Target, the chemotaxis response regulator CheB from Oxalobacteraceae (possibly a single domain of it): MEQLQKIATPSTFTCPECQGTLWELREPQPQRFRCHTGHSFMARILGELQHEKAEDAIWAAVRALQEKEQLFASLAAKATAWLHPGAASEYTQKARQAREQAELLKRVLLA

Starting design, a 79-residue minibinder: NNDDEREARRIRRLIRLIQEAGRSFYNGFVNQGDDKAITLQALKALLALLKVIREHRPSAEADRAYDEVARMIEEVKNA

Predicted structure:
Amino acid sequence: MEQLQKIATPSTFTCPECQGTLWELREPQPQRFRCHTGHSFMARILGELQHEKAEDAIWAAVRALQEKEQLFASLAAKATAWLHPGAASEYTQKARQAREQAELLKRVLLA
Amino acid sequence: NNDDEREARRIRRLIRLIQEAGRSFYNGFVNQGDDKAITLQALKALLALLKVIREHRPSAEADRAYDEVARMIEEVKNA
Repeated sequence: MEQLQKIATPSTFTCPECQGTLWELREPQPQRFRCHTGHSFMARILGELQHEKAEDAIWAAVRALQEKEQLFASLAAKATAWLHPGAASEYTQKARQAREQAELLKRVLLA
Repeated sequence: NNDDEREARRIRRLIRLIQEAGRSFYNGFVNQGDDKAITLQALKALLALLKVIREHRPSAEADRAYDEVARMIEEVKNA
């Protein structure tokens, strides 16, 4: 088996399949990485895998904010039904804020 | 050339949008009493994306945005 040191230099990235060091191949194009177990990635694909992890974290935050919006919308409806208009207004505002923050995160995802 | 310039513009737009979102979450916590755990969850997600951006296309703008969001996270944690 050909030694990676002859054809590559170590990078700071880790292989998403095996967690070993990814080595950047010295070939001119396309820019590629390989780990000791033979998993191979183009630079674009490696960036996409890291991006997917960040997107998952953002989607988790969006879900939490949508749940918060639903909670405060329910509380606003109850406060309205019990004739507590100040509380109803405050809950409505908190629901709108959560919705707006979720929409901001969605804009980040779509950029 | 054109593909590289388009990517650079998209990344700069993305960095600015991340900063806008981070400031919104930080201000909501500081000024409006928003939940600490949800604020940290959102800021940490934004920081993870900034880490990917810095690895893909290093820039002073990305470094500044990363430092700003990291500082916000520490302030919220310590509040």

The site was largely helical. On the target, one stretch ran from Gln50 to Lys68 and was rich in alanine, while another, from Gln97 to Ala111, presented Leu104, Leu105 and Val108. Loop residue Phe13 lay at the edge. Helix 1 of the starting binder mainly faced the second stretch and helix 2 mainly the first. All structures and outcomes here were computed, and statements about binding describe the quality of a modelled interface that no experiment has checked. Each substitution was made in the binder, on the current lead, meaning the best design up to that point.

## Round 1: Q32R

Q32R, in helix 1, was expected to enhance affinity greatly over the starting design. The original glutamine formed a hydrogen bond with target Gln97, and arginine kept such a bond while also packing against that residue. Its longer side chain plausibly offered extra contact surface without giving up a hydrogen-bond donor. Elsewhere, binder Ala48 came into contact with target Ala54. This variant became the current lead.

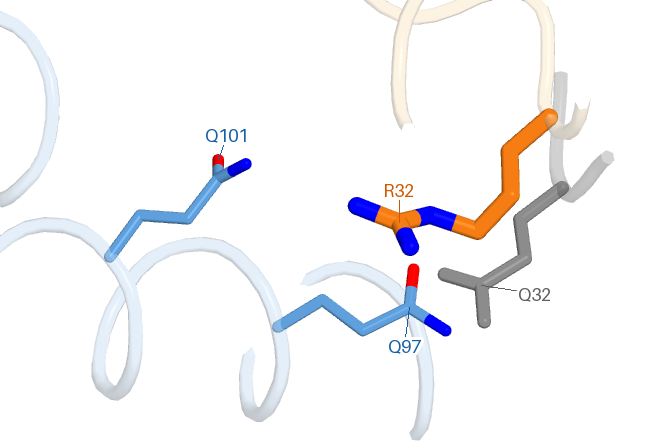
Q32R beside target Gln97 and Gln101, with the old side chain in gray, the new one in orange and target residues in blue. Throughout, dashed lines are the polar contacts of just the one model drawn; the description keeps to bonds found in a majority of the models.

## Round 2: A48M

With A48M in helix 2, the binder was plainly more likely to bind, by the model. Alanine had reached only target Ala54, whereas methionine lay across Lys53, Ala54 and Ala57. Small alanines leave room on a helix surface, and a flexible nonpolar side chain probably filled it while also covering the hydrocarbon portion of the lysine. Met48 joined Arg32 in the current lead.

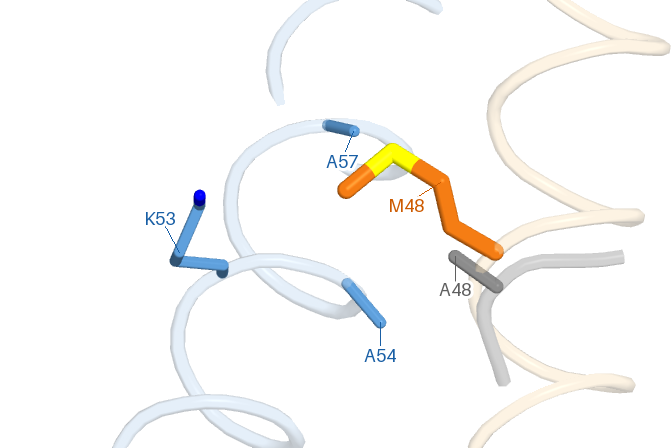
A48M with target Lys53, Ala54 and Ala57.

## Round 3: A21D

The helix 1 substitution A21D was computed to be highly unfavorable. Ala21 had rested against target Leu104, and with aspartate the model could no longer place the binder reliably. A likely reason was that a larger, charged group had to sit against a hydrophobic surface, losing water with no partner to compensate. Alanine was retained.

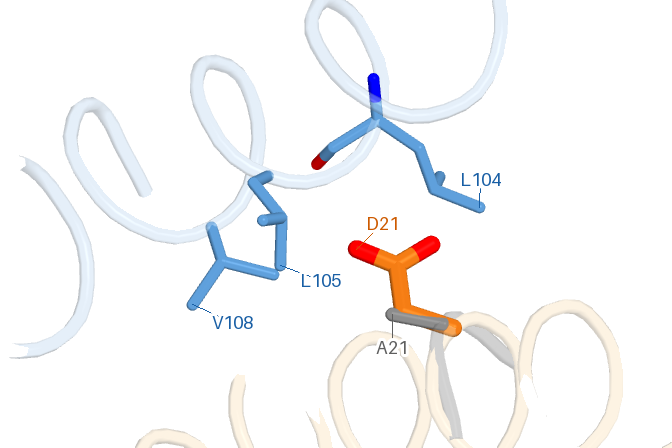
A21D, with the variant laid onto the earlier design's pose, near target Leu104, Leu105 and Val108.

## Round 4: E55G

E55G, in helix 2, left predicted affinity essentially unchanged. In the lead, the glutamate hydrogen-bonded to target Thr12 and packed against Phe13. Glycine made no persistent contact, and binder Leu17 also lost touch with target Val108. The interactions with the target loop therefore seemed dispensable, as can happen at an interface rim where water competes for polar groups. The lead kept Glu55.

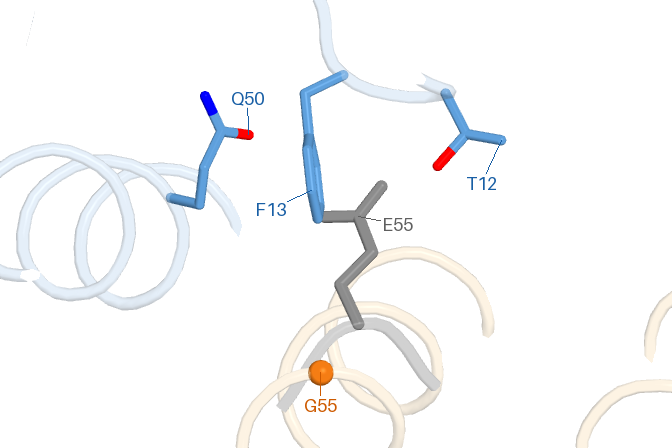
E55G with target Thr12, Phe13 and Gln50.

## Round 5: A42L

A42L made the binder much less likely to bind, by the model. Ala42, in helix 2, only grazed target Ala61 and Leu105, and the leucine variant yielded no dependable binding geometry. Sparse contact evidently did not mean spare room: the alanine probably sat where the two proteins approached too closely to admit a larger side chain. The substitution was discarded.

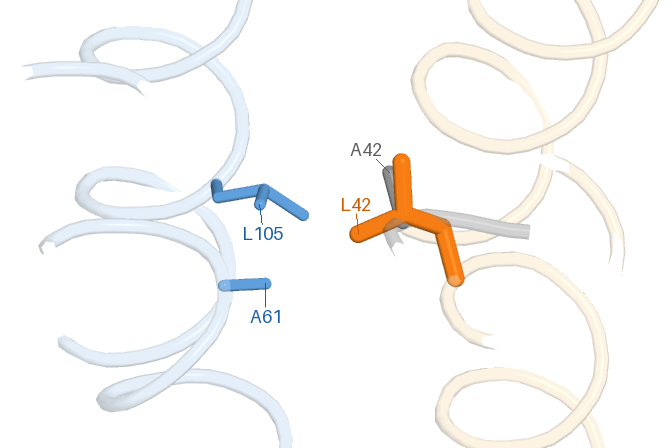
A42L with target Ala61 and Leu105.

## Round 6: A45L

A large reduction in affinity was expected from A45L, also in helix 2. Leucine packed against target Ile58 and Ala57 just as alanine had, but the binder shifted on the target. Binder Leu17 lost Arg107 and Val108, and Ala21 lost Leu104. Meanwhile binder Glu7 and Arg10 met target Phe41, and Glu7 formed a salt bridge with target Arg44. The added bulk appeared to lever helix 1 away from its hydrophobic patch, at a cost the new contacts did not recover. Ala45 stayed.

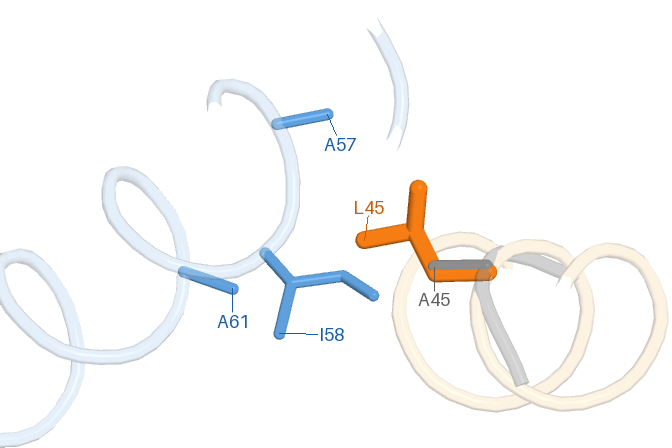
A45L, with the old binder laid onto the new pose, near target Ala57, Ile58 and Ala61.

## Round 7: Q41L

Q41L, in helix 2, was computed to be neutral. Glutamine had hydrogen-bonded to the backbone of target Ala60 and packed against Ala61, and leucine preserved only the packing. A salt bridge also appeared between binder Asp34 and target Lys68. Either the backbone bond contributed little or other changes offset its loss. The current lead was unchanged.

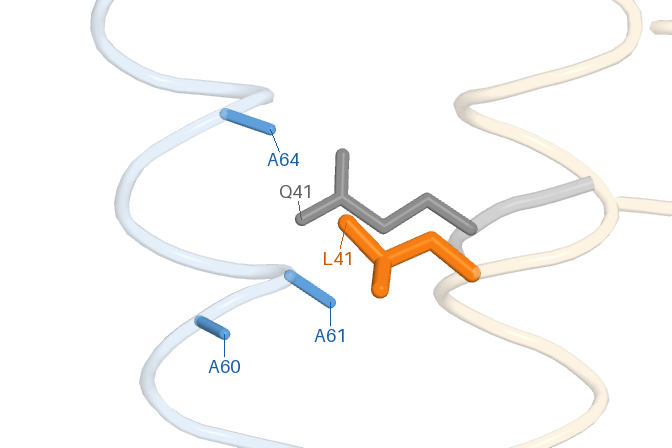
Q41L with target Ala60, Ala61 and Ala64.

## Round 8: L14I

By the model, the helix 1 variant L14I was about as likely to bind as the lead. Leu14 had contacted target Val108, whereas isoleucine contacted Ala111, as did binder Arg10. Contacts of binder Ala21 with Leu104 and binder Leu46 with Val108 dropped away. This end of the interface seemed able to accommodate a differently branched hydrophobic residue by trading contacts. Leucine was kept.

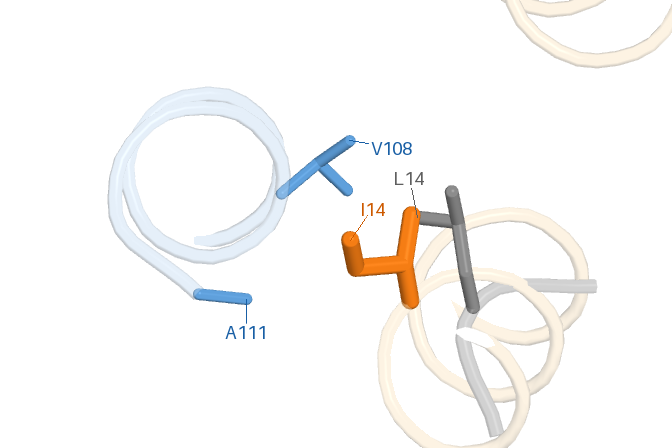
L14I with target Val108 and Ala111.

## Round 9: F25K

F25K, in helix 1, was expected to reduce affinity sharply. The phenylalanine ring had packed against target Leu65, Gln101 and Leu105, tying together both helical stretches of the site. With lysine, no trustworthy complex was predicted. A slender, charged side chain presumably could neither fill the space left by the ring nor tolerate burial between leucines. Phe25 remained in the lead.

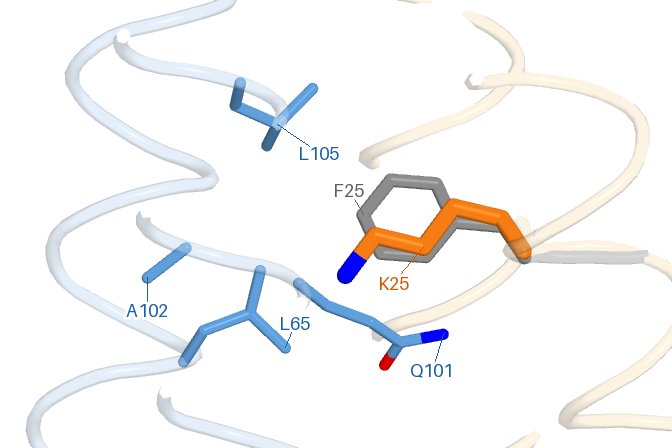
F25K, with the variant laid onto the earlier design's pose, among target Leu65, Gln101, Ala102 and Leu105.

## Round 10: Q41N

Q41N had no appreciable effect on predicted binding. The shorter amide retained neither the bond to the target Ala60 backbone nor steady packing on Ala61. The salt bridge from binder Asp34 to target Lys68 appeared again, while binder Ile38 lost Lys68 and Leu17 lost Val108. Together with round 7, this suggested that the direct contacts of position 41 were not essential. Asparagine was not adopted.

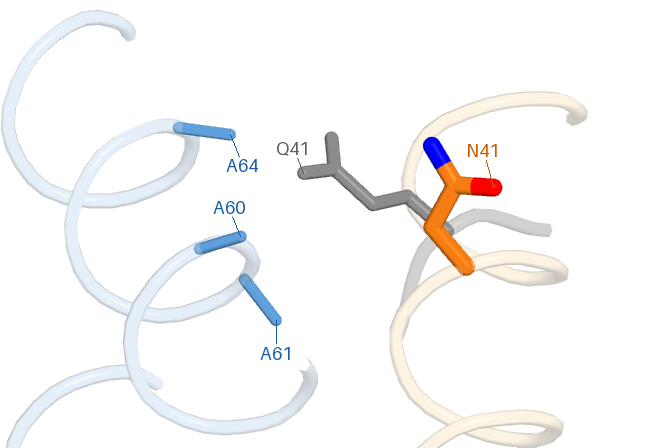
Q41N with target Ala60, Ala61 and Ala64.

## Round 11: A42M

For A42M, the computed effect was strongly unfavorable. The light contact of alanine with target Ala61 and Leu105 gave way to a complex that the model could not settle. Methionine is unbranched and more adaptable than leucine, yet it fared similarly, which pointed to size rather than shape as the limitation. Ala42 was again retained.

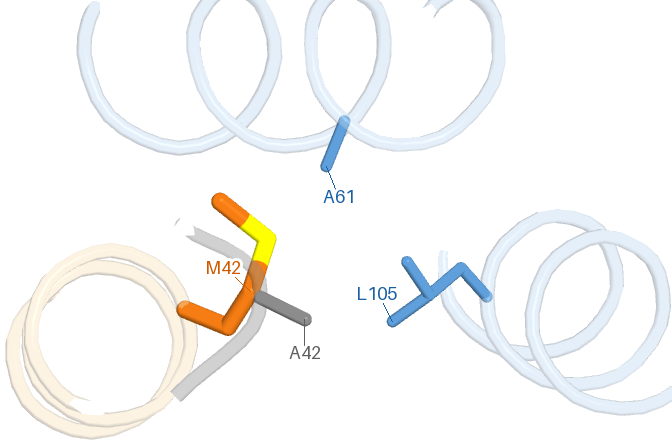
A42M with target Ala61 and Leu105.

## Round 12: E55I

Predicted affinity held roughly level with E55I. Isoleucine gave up the hydrogen bond to target Thr12, kept the packing against Phe13 and reached target Ala43 and Gly47. Binder Arg10 gained contact with Ala111, and Ile38 lost its contact with Lys68. Since glutamate, glycine and isoleucine all performed alike, this peripheral position appeared to matter little. The lead carried on with glutamate.

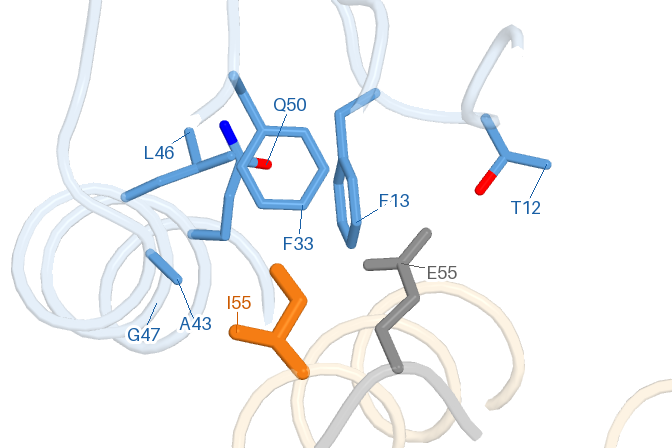
E55I with nearby target residues, including Thr12, Phe13, Ala43 and Gly47.

## Round 13: D34N

D34N, in a binder loop, was computed to be neither favorable nor unfavorable. Aspartate had only brushed target Gln101, whereas asparagine hydrogen-bonded to Gln97. Binder Lys51 also formed a hydrogen bond with target Thr12. These bonds brought no evident gain, perhaps because they merely replaced bonds to water. The substitution was not carried forward.

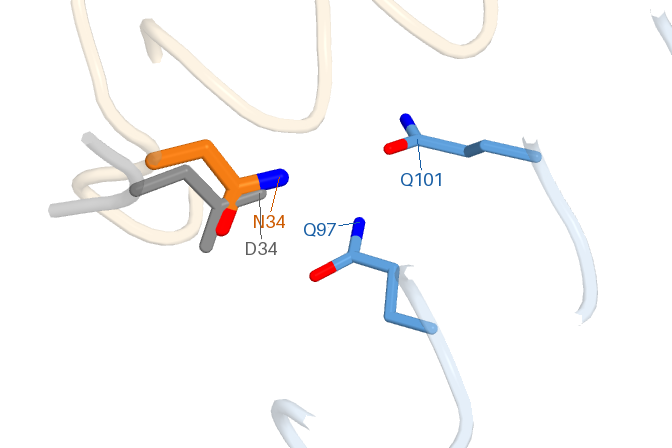
D34N with target Gln97 and Gln101.

## Round 14: M48D

The model rated M48D as far less likely to bind. Where methionine had covered target Lys53, Ala54 and Ala57, aspartate made only marginal contact with Ala54 and formed no salt bridge to the nearby lysine. Binder Leu17 also came away from Arg107 and Val108. With alanine and methionine as comparisons, the result suggested that this patch rewarded nonpolar coverage and penalized a short, charged side chain. Met48 was preserved.

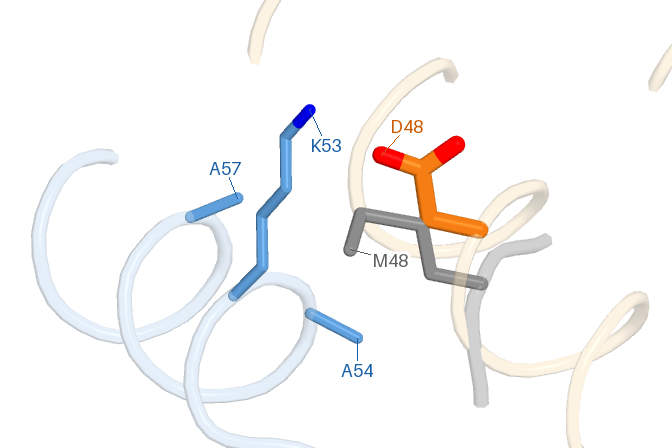
M48D with target Lys53, Ala54 and Ala57.

## Round 15: I38V

Little change in affinity was expected from I38V, in helix 2. Valine packed against target Leu65 and Lys68 as isoleucine had, so the missing methyl group was apparently unnecessary. Binder Asp35 gained contact with Lys68, and Leu17 lost contact with Val108. With no advantage to valine, Ile38 stayed.

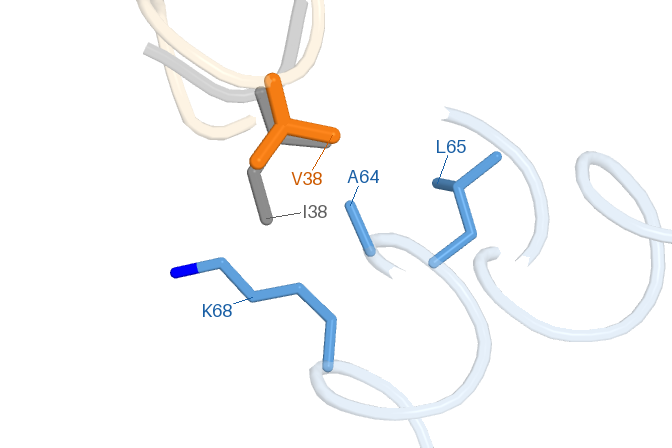
I38V with target Ala64, Leu65 and Lys68.

## Round 16: E20L

E20L, in helix 1, made binding neither more nor less likely, by the model. Glutamate had packed against target Leu104 and formed a salt bridge with Arg107, and leucine kept only the packing. The ion pair may have been worth little, or a more hydrophobic neighbor for Leu104 may have balanced its loss. Glu20 remained.

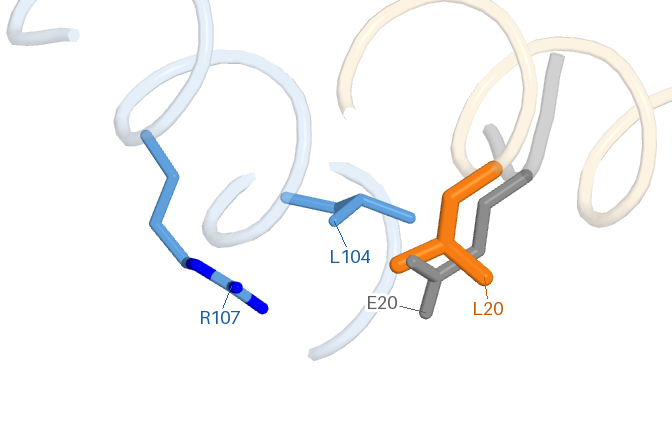
E20L with target Leu104 and Arg107.

## Round 17: Q41M

The computed effect of Q41M was negligible. Methionine lacked the hydrogen bond to the target Ala60 backbone but packed against both Ala61 and Ala64. Unlike the extension at position 48, this added nonpolar contact brought no benefit, and the contacts alone did not explain the difference. Glutamine was kept.

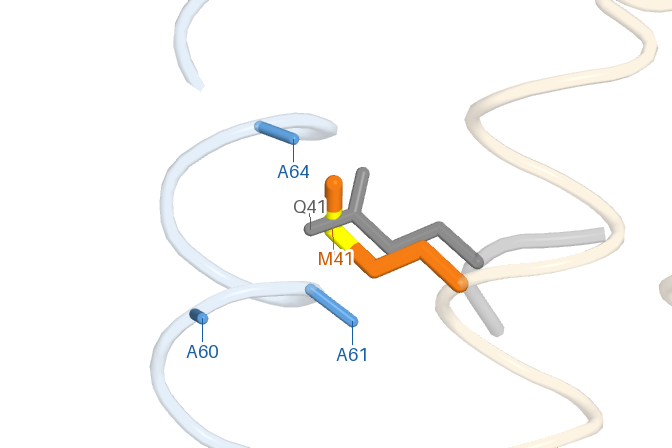
Q41M with target Ala60, Ala61 and Ala64.

## The final design and the target's preferences

The best design overall was the round 2 variant, carrying Q32R and A48M. Its interface was predicted with confidence, and it was expected to bind far better than the starting design.

Final sequence: NNDDEREARRIRRLIRLIQEAGRSFYNGFVNRGDDKAITLQALKALLMLLKVIREHRPSAEADRAYDEVARMIEEVKNA

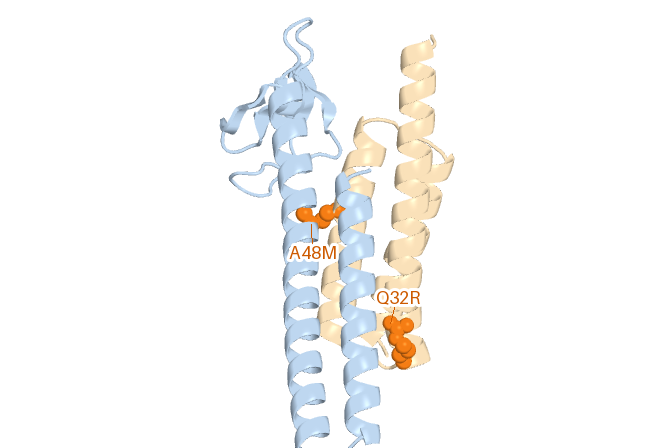
The final complex, with the target in pale blue, the binder in pale orange and the side chains that differ from the start as orange spheres.

The predictions favored a close-fitting hydrophobic center with longer side chains at selected sites around it. In the binder, that meant a large nonpolar residue such as Phe25 against target Leu65 and Leu105, a flexible nonpolar Met48 across Lys53, Ala54 and Ala57, and Arg32 both bonding to and packing against Gln97. Binder Leu17, Ile18, Leu46 and Leu49 supplied further modelled packing around target Val108, Leu105 and Ile58, although they were never varied. Small side chains were favored at binder positions 42 and 45, and alanine suited position 21 opposite Leu104.

Binder positions 14, 20, 34, 38, 41 and 55 tolerated the substitutions tried without improving, so their individual hydrogen bonds, salt bridges and extra packing seemed secondary. The changes to avoid, by these predictions, were added bulk at positions 42 and 45, and charged residues at positions 21, 25 and 48, where the target presented a largely nonpolar surface.